Our starting design is an antibody Fv set against a Cohnella PqqD family chaperone of lasso peptide biosynthesis. Its heavy chain reaches a largely hydrophobic patch among the target's helices, while its light chain lies along an acidic loop. Every structure here is modelled, and every effect on binding is predicted from those models, not measured.

The target: MEAWGDTAVAIDAGCAIWRREGCLASEMRGETILFSLGSGKYYNLGVVGGRIWELLEAPRGALDLTDALTAEFDVERERCARQVDGFLRMLLREALIEVRPA

The starting design: VH: EVKLEESGGGLVQPGGSMKLSCVASGITFKNYYMSWVRQSPEKGLEWVAEIGLDWEGGATHYAASVKGRFTISRDDSKSSVYLQMNNLRPEDTGIYYCTTIKLFGPGMSYWGQGTSLTVSS VL: DIVLTQSPASLAVSLGQRATISCRASESVKEGSDNYLNWFQQRPGQPPKLLIYAASRLKSGVPARFSGSGSGTDFSLNIHPMEEDDTAMYFCQQDKSSVYTFGGGTKLEIK

Structure prediction before any mutation:
């Protein structure tokens, strides 16, 4: 698992991202707030991070997320891809998602 | 409403030091890349420094003209970014703007009104 | 550093006419399919305001009479029709590298 989410290496394009179970989600002022039952921590994902969480209701690749976000938000594709990767690696580090071979 | 308010500018002699602050409101600050950009009649707009998101590693980048003399830092609990400026030179004179790049957003979208720095020889 | 050269340095345009400002980069600002070239407007006494990003994408809330074009090293900002509120300085800026640079600026005013 560590090899897929290591901070020095981007998540492989051939992998799918899965939500882990055990999170409660709520919305405040358009931002998604997660609560992890396992860790007892709260996470403010913001508006776009919240949209990523919504899209992960079904397993998705990082490129699928990048495509969806660049269609919806004012962001350059390569910048978006890098930021999606960083955000997903944060979620993986916090044990909120899993990365599995597609 | 998003607001960026810079402070800490003033008059300083060459070789001196100064620390600028910028306080943000109306945003989820931890999701914003923060930058300093300065402006003078002689050089126009000049990017100075940027600091990335803490959870991405907080990487800093500097313009060659200030590298080794200036240090950018942030405190997400105070929604603030700072610029420590050492060994100041007359060519550092200008208006210093705090500006943002939103995570998953276009470039420098929000700007403060600026704080004036004068380095008098 | 990537040097951005704007032309002209100063431009006077009649109301309703077209203003065109050029920006040339010393090396390509393209990465993948995107051009990392932005345009800013600065009215007197105000901070810069983002108009165009990624060479041609209009920032939300910016009037459609502003447009950007170009790729690689050669870019243009167009304003048509010219309005009185468009009197300002205009700067191009690249954010391809982690060392951002600005053009020298173009002063645009009503003829």
């Amino acid at each position: 698992m560590e090899a897929w989410g290591d901070t020095a290496v981007a998540i492989d394009a051939g992998c799918a991202i899965w939500r882990r179970e055990g999170c409660l989600a709520s919305e405040m002022r358009g931002e998604t707030i997660l609560f992890s039952l396992g860790s007892g921590k709260y996470y403010n994902l913001g508006v776009v991070g919240g949209r990523i969480w919504e899209l992960l209701e079904a397993p998705r690749g990082a490129l699928d997320l990048t495509d969806a976000l660049t269609a919806e938000f004012d962001v350059e594709r390569e910048r978006c891809a890098r930021q999606v990767d960083g955000f997903l690696r944060m979620l993986l580090r916090e044990a909120l998602i899993e990365v599995r071979p597609a | 409403e998003v607001k960026l308010e810079e402070s800490g500018g003033g008059l300083v002699q060459p070789g001196g030091s100064m620390k600028l602050s910028c306080v943000a409101s109306g945003i989820t600050f931890k999701n914003y890349y923060m930058s300093w950009v300065r402006q003078s009649p002689e050089k126009g707009l000049e990017w100075v420094a940027e600091i990335g998101l803490d959870w991405e590693g907080g990487a800093t980048h500097y313009a060659a003209s200030v590298k080794g003399r200036f240090t950018i830092s942030r405190d997400d609990s105070k929604s603030s970014v700072y610029l420590q400026m050492n060994n100041l030179r007359p060519e550092d004179t200008g208006i210093y703007y705090c500006t943002t790049i939103k995570l998953f957003g276009p470039g420098m979208s929000y700007w403060g009104q600026g704080t004036s720095l004068t380095v008098s020889s | 550093d990537i040097v951005l050269t704007q032309s002209p340095a100063s431009l006077a345009v009649s109301l309703g006419q077209r203003a065109t400002i050029s920006c040339r980069a010393s090396e390509s600002v393209k990465e993948g399919s995107d051009n990392y070239l932005n345009w800013f407007q600065q009215r007197p006494g105000q901070p810069p305001k983002l108009l165009i990003y990624a060479a041609s994408r209009l920032k939300s809330g910016v009037p459609a009479r502003f447009s950007g074009s170009g790729s690689g090293t050669d870019f243009s900002l167009n304003i048509h029709p010219m309005e009185e509120d468009d009197t300002a300085m205009y700067f191009c800026q690249q954010d391809k590298s982690s060392v951002y640079t600005f053009g020298g600026g173009t002063k645009l005013e009503i003829k």

Numbering runs sequentially along each chain, and antibody residues are marked heavy or light. At the centre, heavy Phe104 nestles against the target's Val48, Ile52, Leu69, Cys80, Gln83 and Val84, its backbone hydrogen bonding to Gln83.

## Candidate 1

We begin with heavy Leu103 to Ser, Phe104 to Leu and Pro106 to Tyr, changing the central residue and neighbours that touch target Gln83 and Asp74. Predicted affinity falls sharply. No reliable pose emerges, so we cannot single out a cause.

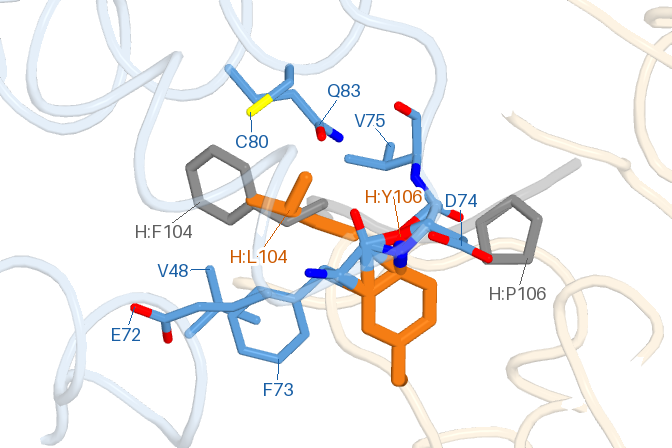
Heavy Phe104 to Leu and Pro106 to Tyr near target Val48, Asp74 and Gln83, with old side chains gray, new ones orange and target residues blue. Throughout, dashed lines are the polar contacts of just the one model drawn; the text follows the consensus of the predictions, so the two can differ.

## Candidate 2

Heavy Phe104 to Ser comes with heavy Lys30 to Leu and light Tyr36 to Thr. The lysine and tyrosine hydrogen bond to the target backbone, at Asn44 and Arg79 respectively. This set is expected to reduce affinity greatly. Its placement is uncertain, but serine is plausibly too small and polar for the hydrophobic pocket.

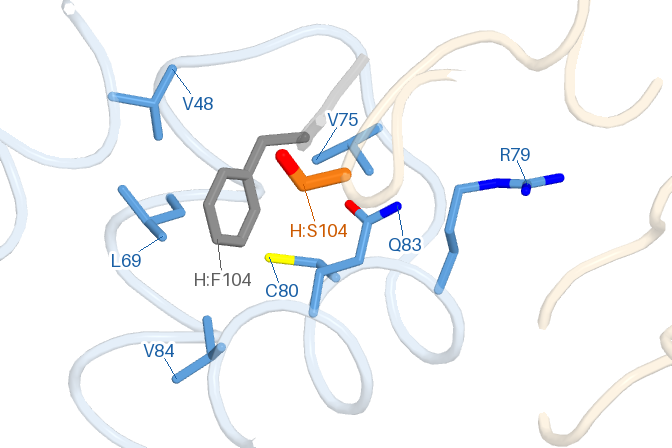
Heavy Phe104 to Ser, laid onto the earlier pose, among target Val48, Leu69 and Cys80.

## Candidate 3

Next come heavy Phe29 to Leu, heavy Leu103 to Phe and light Tyr36 to Leu. The first residue has no steady target contact, the second touches target Gln83, and the third Glu76 and Arg79. Predicted affinity falls steeply, with no dependable structure to explain why.

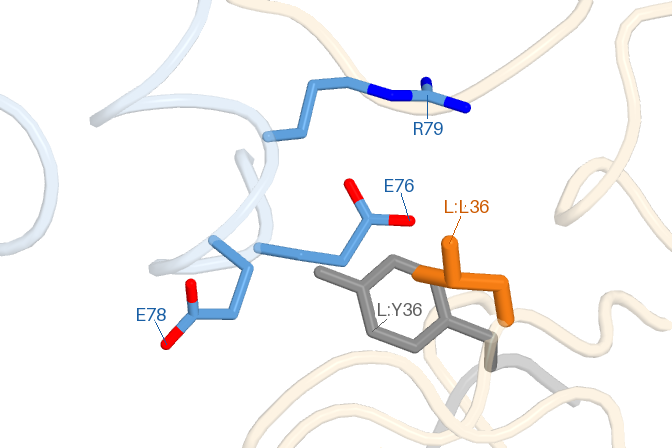
Light Tyr36 to Leu beside target Glu76, Glu78 and Arg79.

## Candidate 4

Now consider heavy Leu103 to Trp alone, where the leucine rests against target Gln83. Predicted affinity rises, and this becomes the current lead. The indole keeps Gln83 and also reaches target Val48, Gly49 and Phe87, probably burying more hydrophobic surface. The antibody shifts, and light Arg57 gains a salt bridge to target Asp74.

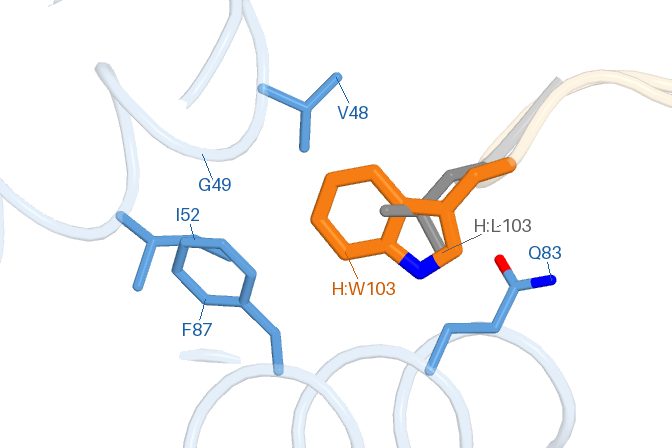
Heavy Leu103 to Trp with target Val48, Gly49, Gln83 and Phe87.

## Candidate 5

Light Gly32 to Thr, Ser98 to Pro and Tyr100 to Phe all alter residues without steady target contacts. Against the current lead, predicted affinity falls. The threonine only grazes target Glu78 and the others remain unengaged, so contacts do not explain the loss.

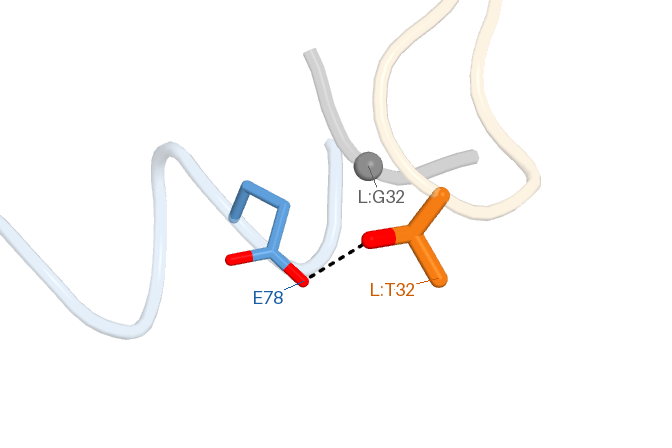
Light Gly32 to Thr near target Glu78.

## Candidate 6

What about light Gly32 to His, replacing only that uninvolved glycine? It is expected to reduce affinity. Histidine lies against target Glu78 and hydrogen bonds to it, but light Tyr36 loses its bond to target Arg79, and light Arg57 its salt bridge. The new contact may cost more than it returns.

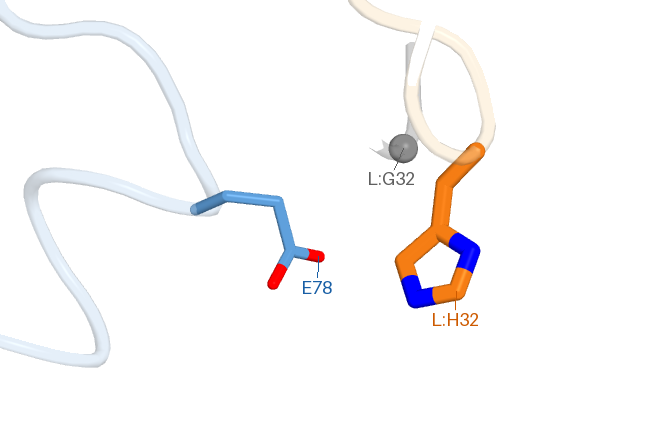
Light Gly32 to His beside target Glu78.

## Candidate 7

Heavy Phe104 to His changes the ring sitting among target Val48, Leu69, Val75 and Val84. Predicted affinity falls a long way. There is no trustworthy pose, but the mutation stands alone, suggesting that this pocket tolerates a polar ring poorly.

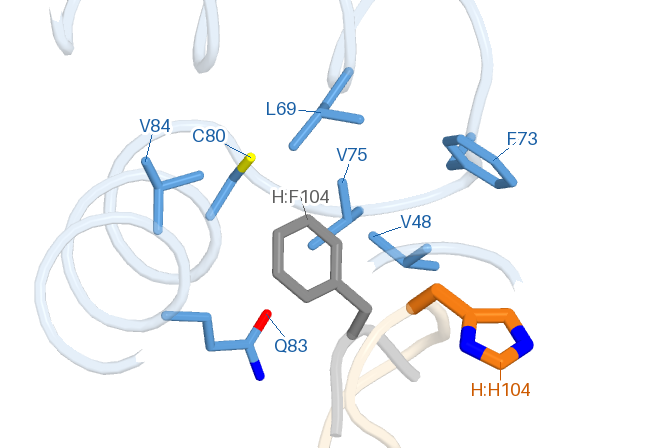
Heavy Phe104 to His among target Val48, Leu69, Val75 and Val84.

## Candidate 8

Here we combine heavy Trp55 to Tyr with light Asp34 to Glu and Lys96 to Phe. On the target, the tryptophan meets Phe87, Met90 and Arg93, the aspartate Glu76 and Arg77, and the lysine nothing consistently. A large fall in predicted affinity follows. With the pose unresolved, the cause stays open.

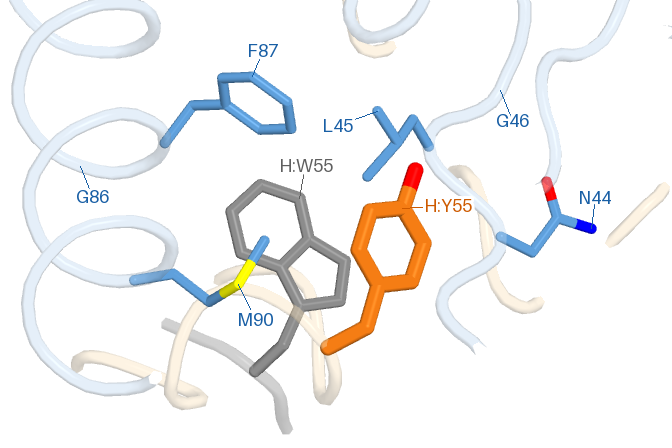
Heavy Trp55 to Tyr near target Leu45, Phe87 and Met90.

## Candidate 9

Heavy Tyr33 to His joins light Gly32 to Leu and Tyr53 to Phe. The heavy tyrosine brushes target Gln83, the glycine has no regular partner, and the light tyrosine hydrogen bonds to target Asp74. Together they are expected to reduce affinity severely. Losing the light tyrosine's hydroxyl could contribute, though we have no reliable structure to check.

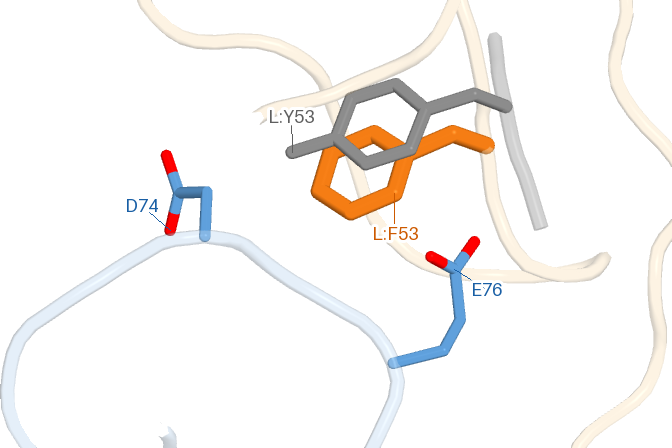
Light Tyr53 to Phe beside target Asp74 and Glu76.

## Candidate 10

Heavy Trp103 to Leu removes the indole spanning target Val48 and Phe87, while light Lys96 to Tyr and Ser98 to Asp change residues lacking steady contacts. Predicted affinity falls. The pose shifts, leucine retains only target Gln83, and neither light mutation engages the target. Lost packing is a likely contributor, though it is not isolated here.

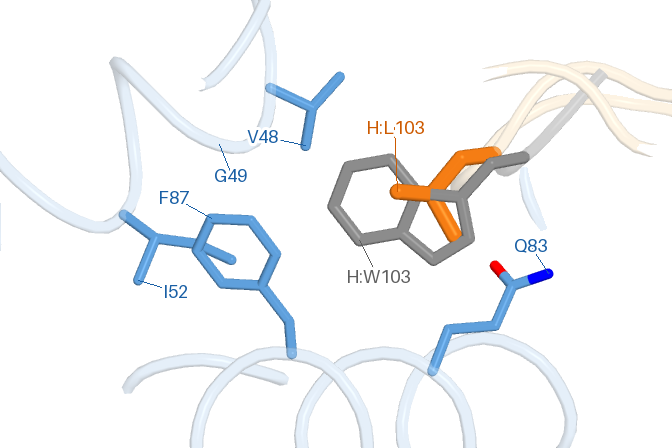
Heavy Trp103 to Leu with target Val48, Gln83 and Phe87.

## Candidate 11

We pair heavy Phe104 to Tyr, in the pocket, with light Tyr36 to Glu and Ala54 to Val, which touch target Arg79 and Glu76 respectively. The combination is expected to reduce affinity greatly, and it finds no convincing pose. A buried hydroxyl or another acid near the acidic loop might be responsible.

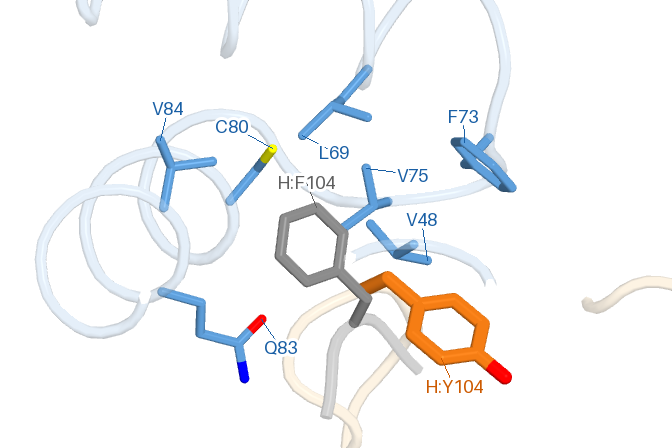
Heavy Phe104 to Tyr among target Val48, Leu69 and Phe73.

## Candidate 12

Heavy Phe104 to Ile arrives with heavy Lys30 to Gln and light Arg57 to Thr, altering the pocket residue and the partners of target Asn44 and Asp74. Predicted affinity is about unchanged, so the current lead stays. In a shifted pose, isoleucine meets target Val48, Phe73, Val75 and Cys80, glutamine preserves the Asn44 backbone bond, and the salt bridge disappears. Apparently the pocket can do without an aromatic ring.

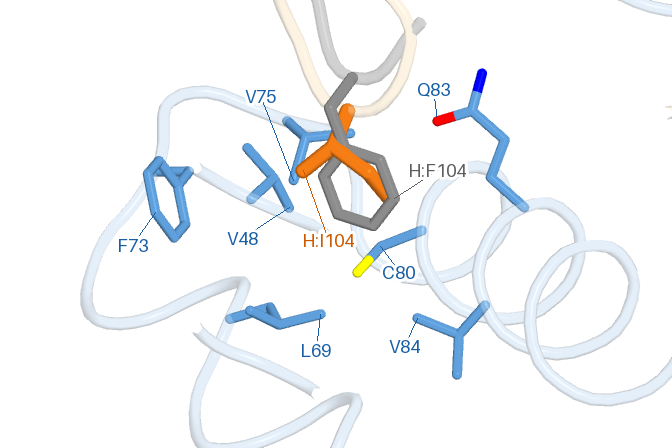
Heavy Phe104 to Ile among target Val48, Phe73, Val75 and Cys80.

## Candidate 13

Heavy Phe104 to His returns to the pocket, alongside heavy Glu50 to Val and light Tyr100 to Arg, at positions with no lasting target contact. Predicted affinity falls sharply. The pose is unclear, but histidine, already damaging alone, could account for this.

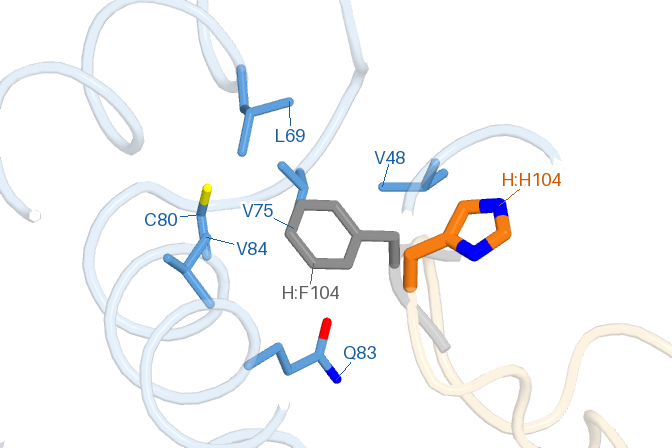
Heavy Phe104 to His, laid onto the earlier pose, near target Val48, Leu69 and Cys80.

## Candidate 14

Take heavy Phe104 to Leu by itself, replacing the ring that reaches target Leu69 and Val75. Predicted affinity holds roughly steady, and we keep the current lead. Leucine retains target Val48, Cys80, Gln83 and Val84, while heavy Trp103 picks up target Ile52. A smaller hydrophobe seems sufficient, which turns suspicion in the first candidate toward its companion mutations.

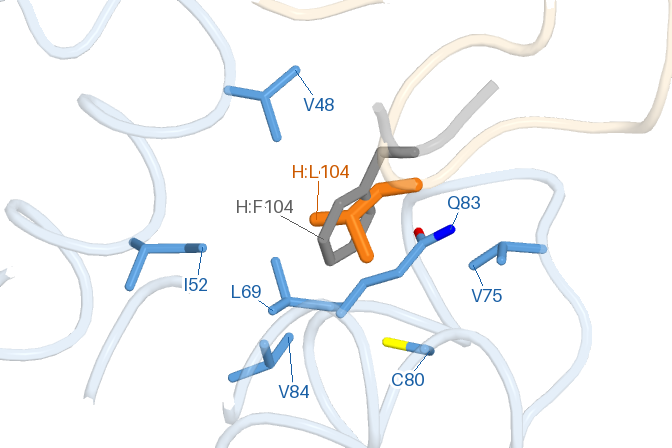
Heavy Phe104 to Leu with target Val48, Ile52, Cys80 and Val84.

## Candidate 15

That same pocket mutation, heavy Phe104 to Leu, now accompanies heavy Thr28 to Ser and Lys30 to Val. In the current lead, the threonine has no steady contact and the lysine bonds to target Asn44's backbone. Predicted affinity rises substantially, and all three carry forward.

The antibody resettles. Serine hydrogen bonds to target Glu31 and the Val47 backbone, valine leans on Asn44, and leucine reaches Leu69 and Phe73. Unchanged heavy Asn31 gains bonds to the target backbone at Leu45 and Val47. Since leucine alone is neutral, the gain probably involves this closer fit of the first heavy loop, though we cannot separate serine from valine.

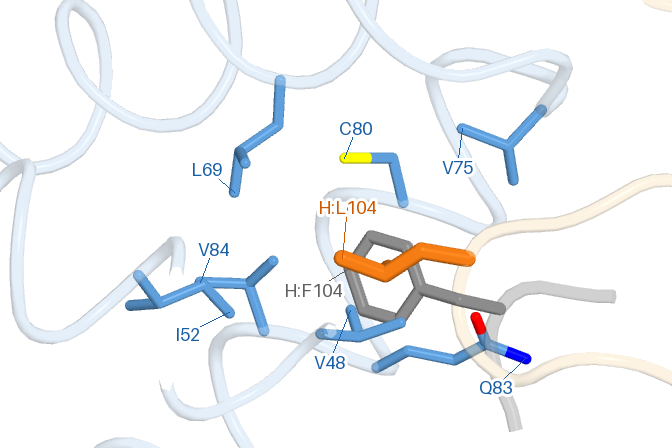
Heavy Phe104 to Leu among target Val48, Leu69, Cys80 and Gln83.

## Candidate 16

We turn to heavy Trp55 to Met, Ile101 to Glu and Trp103 to Leu. The first tryptophan touches target Phe87 and Met90, the isoleucine has no steady partner, and the second tryptophan covers Val48, Gly49, Ile52, Gln83 and Phe87. This set is expected to enhance affinity and becomes the current lead.

Glutamate forms a salt bridge with target Arg79 and a hydrogen bond with Gln83. Methionine keeps its predecessor's partners, adds Leu45, and bonds through its backbone to Arg93. Leucine touches only Val48 and Gln83, so gains elsewhere may outweigh its reduced packing.

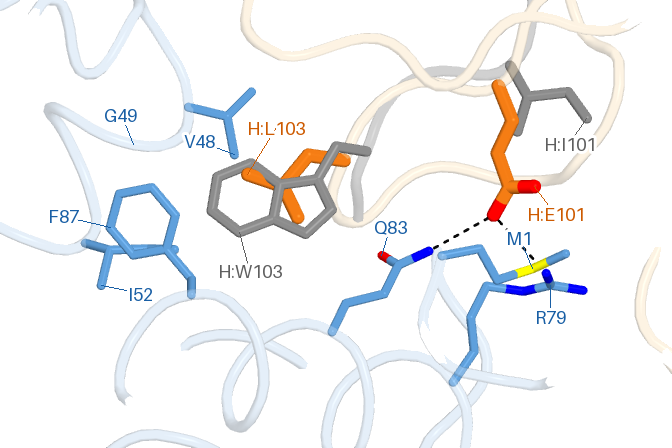
Heavy Trp103 to Leu and Ile101 to Glu with target Val48, Arg79 and Gln83.

## What the predictions favor

That candidate is the overall best, with predicted affinity far above the start. It carries heavy Thr28 to Ser, Lys30 to Val, Trp55 to Met, Ile101 to Glu and Phe104 to Leu.

Its sequence: VH: EVKLEESGGGLVQPGGSMKLSCVASGISFVNYYMSWVRQSPEKGLEWVAEIGLDMEGGATHYAASVKGRFTISRDDSKSSVYLQMNNLRPEDTGIYYCTTEKLLGPGMSYWGQGTSLTVSS VL: DIVLTQSPASLAVSLGQRATISCRASESVKEGSDNYLNWFQQRPGQPPKLLIYAASRLKSGVPARFSGSGSGTDFSLNIHPMEEDDTAMYFCQQDKSSVYTFGGGTKLEIK

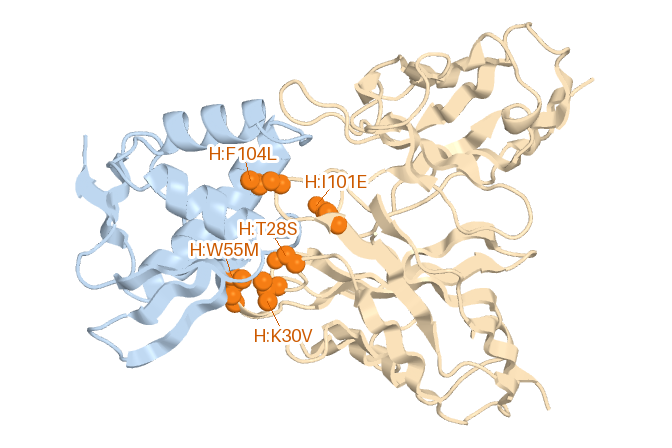
The whole final complex, with the target pale blue, the antibody pale orange and side chains that differ from the start as orange spheres.

So what does this target want? The predictions favor a nonpolar anchor at heavy 104, where Phe, Leu and, in combination, Ile are tolerated. At heavy 103, Trp helps in the starting context, while Leu serves alongside heavy Met55 on target Phe87 and Met90, and heavy Glu101 facing target Arg79. They also favor compact heavy Ser28 and Val30 together, with heavy Asn31 bonding to the target backbone.

On the light chain, they support keeping Asp34, Tyr36 and Tyr53 along the target's stretch from Asp74 to Arg79, although these are only changed in combinations. They argue against enlarging light Gly32 and, above all, against putting a polar group into the pocket at heavy 104.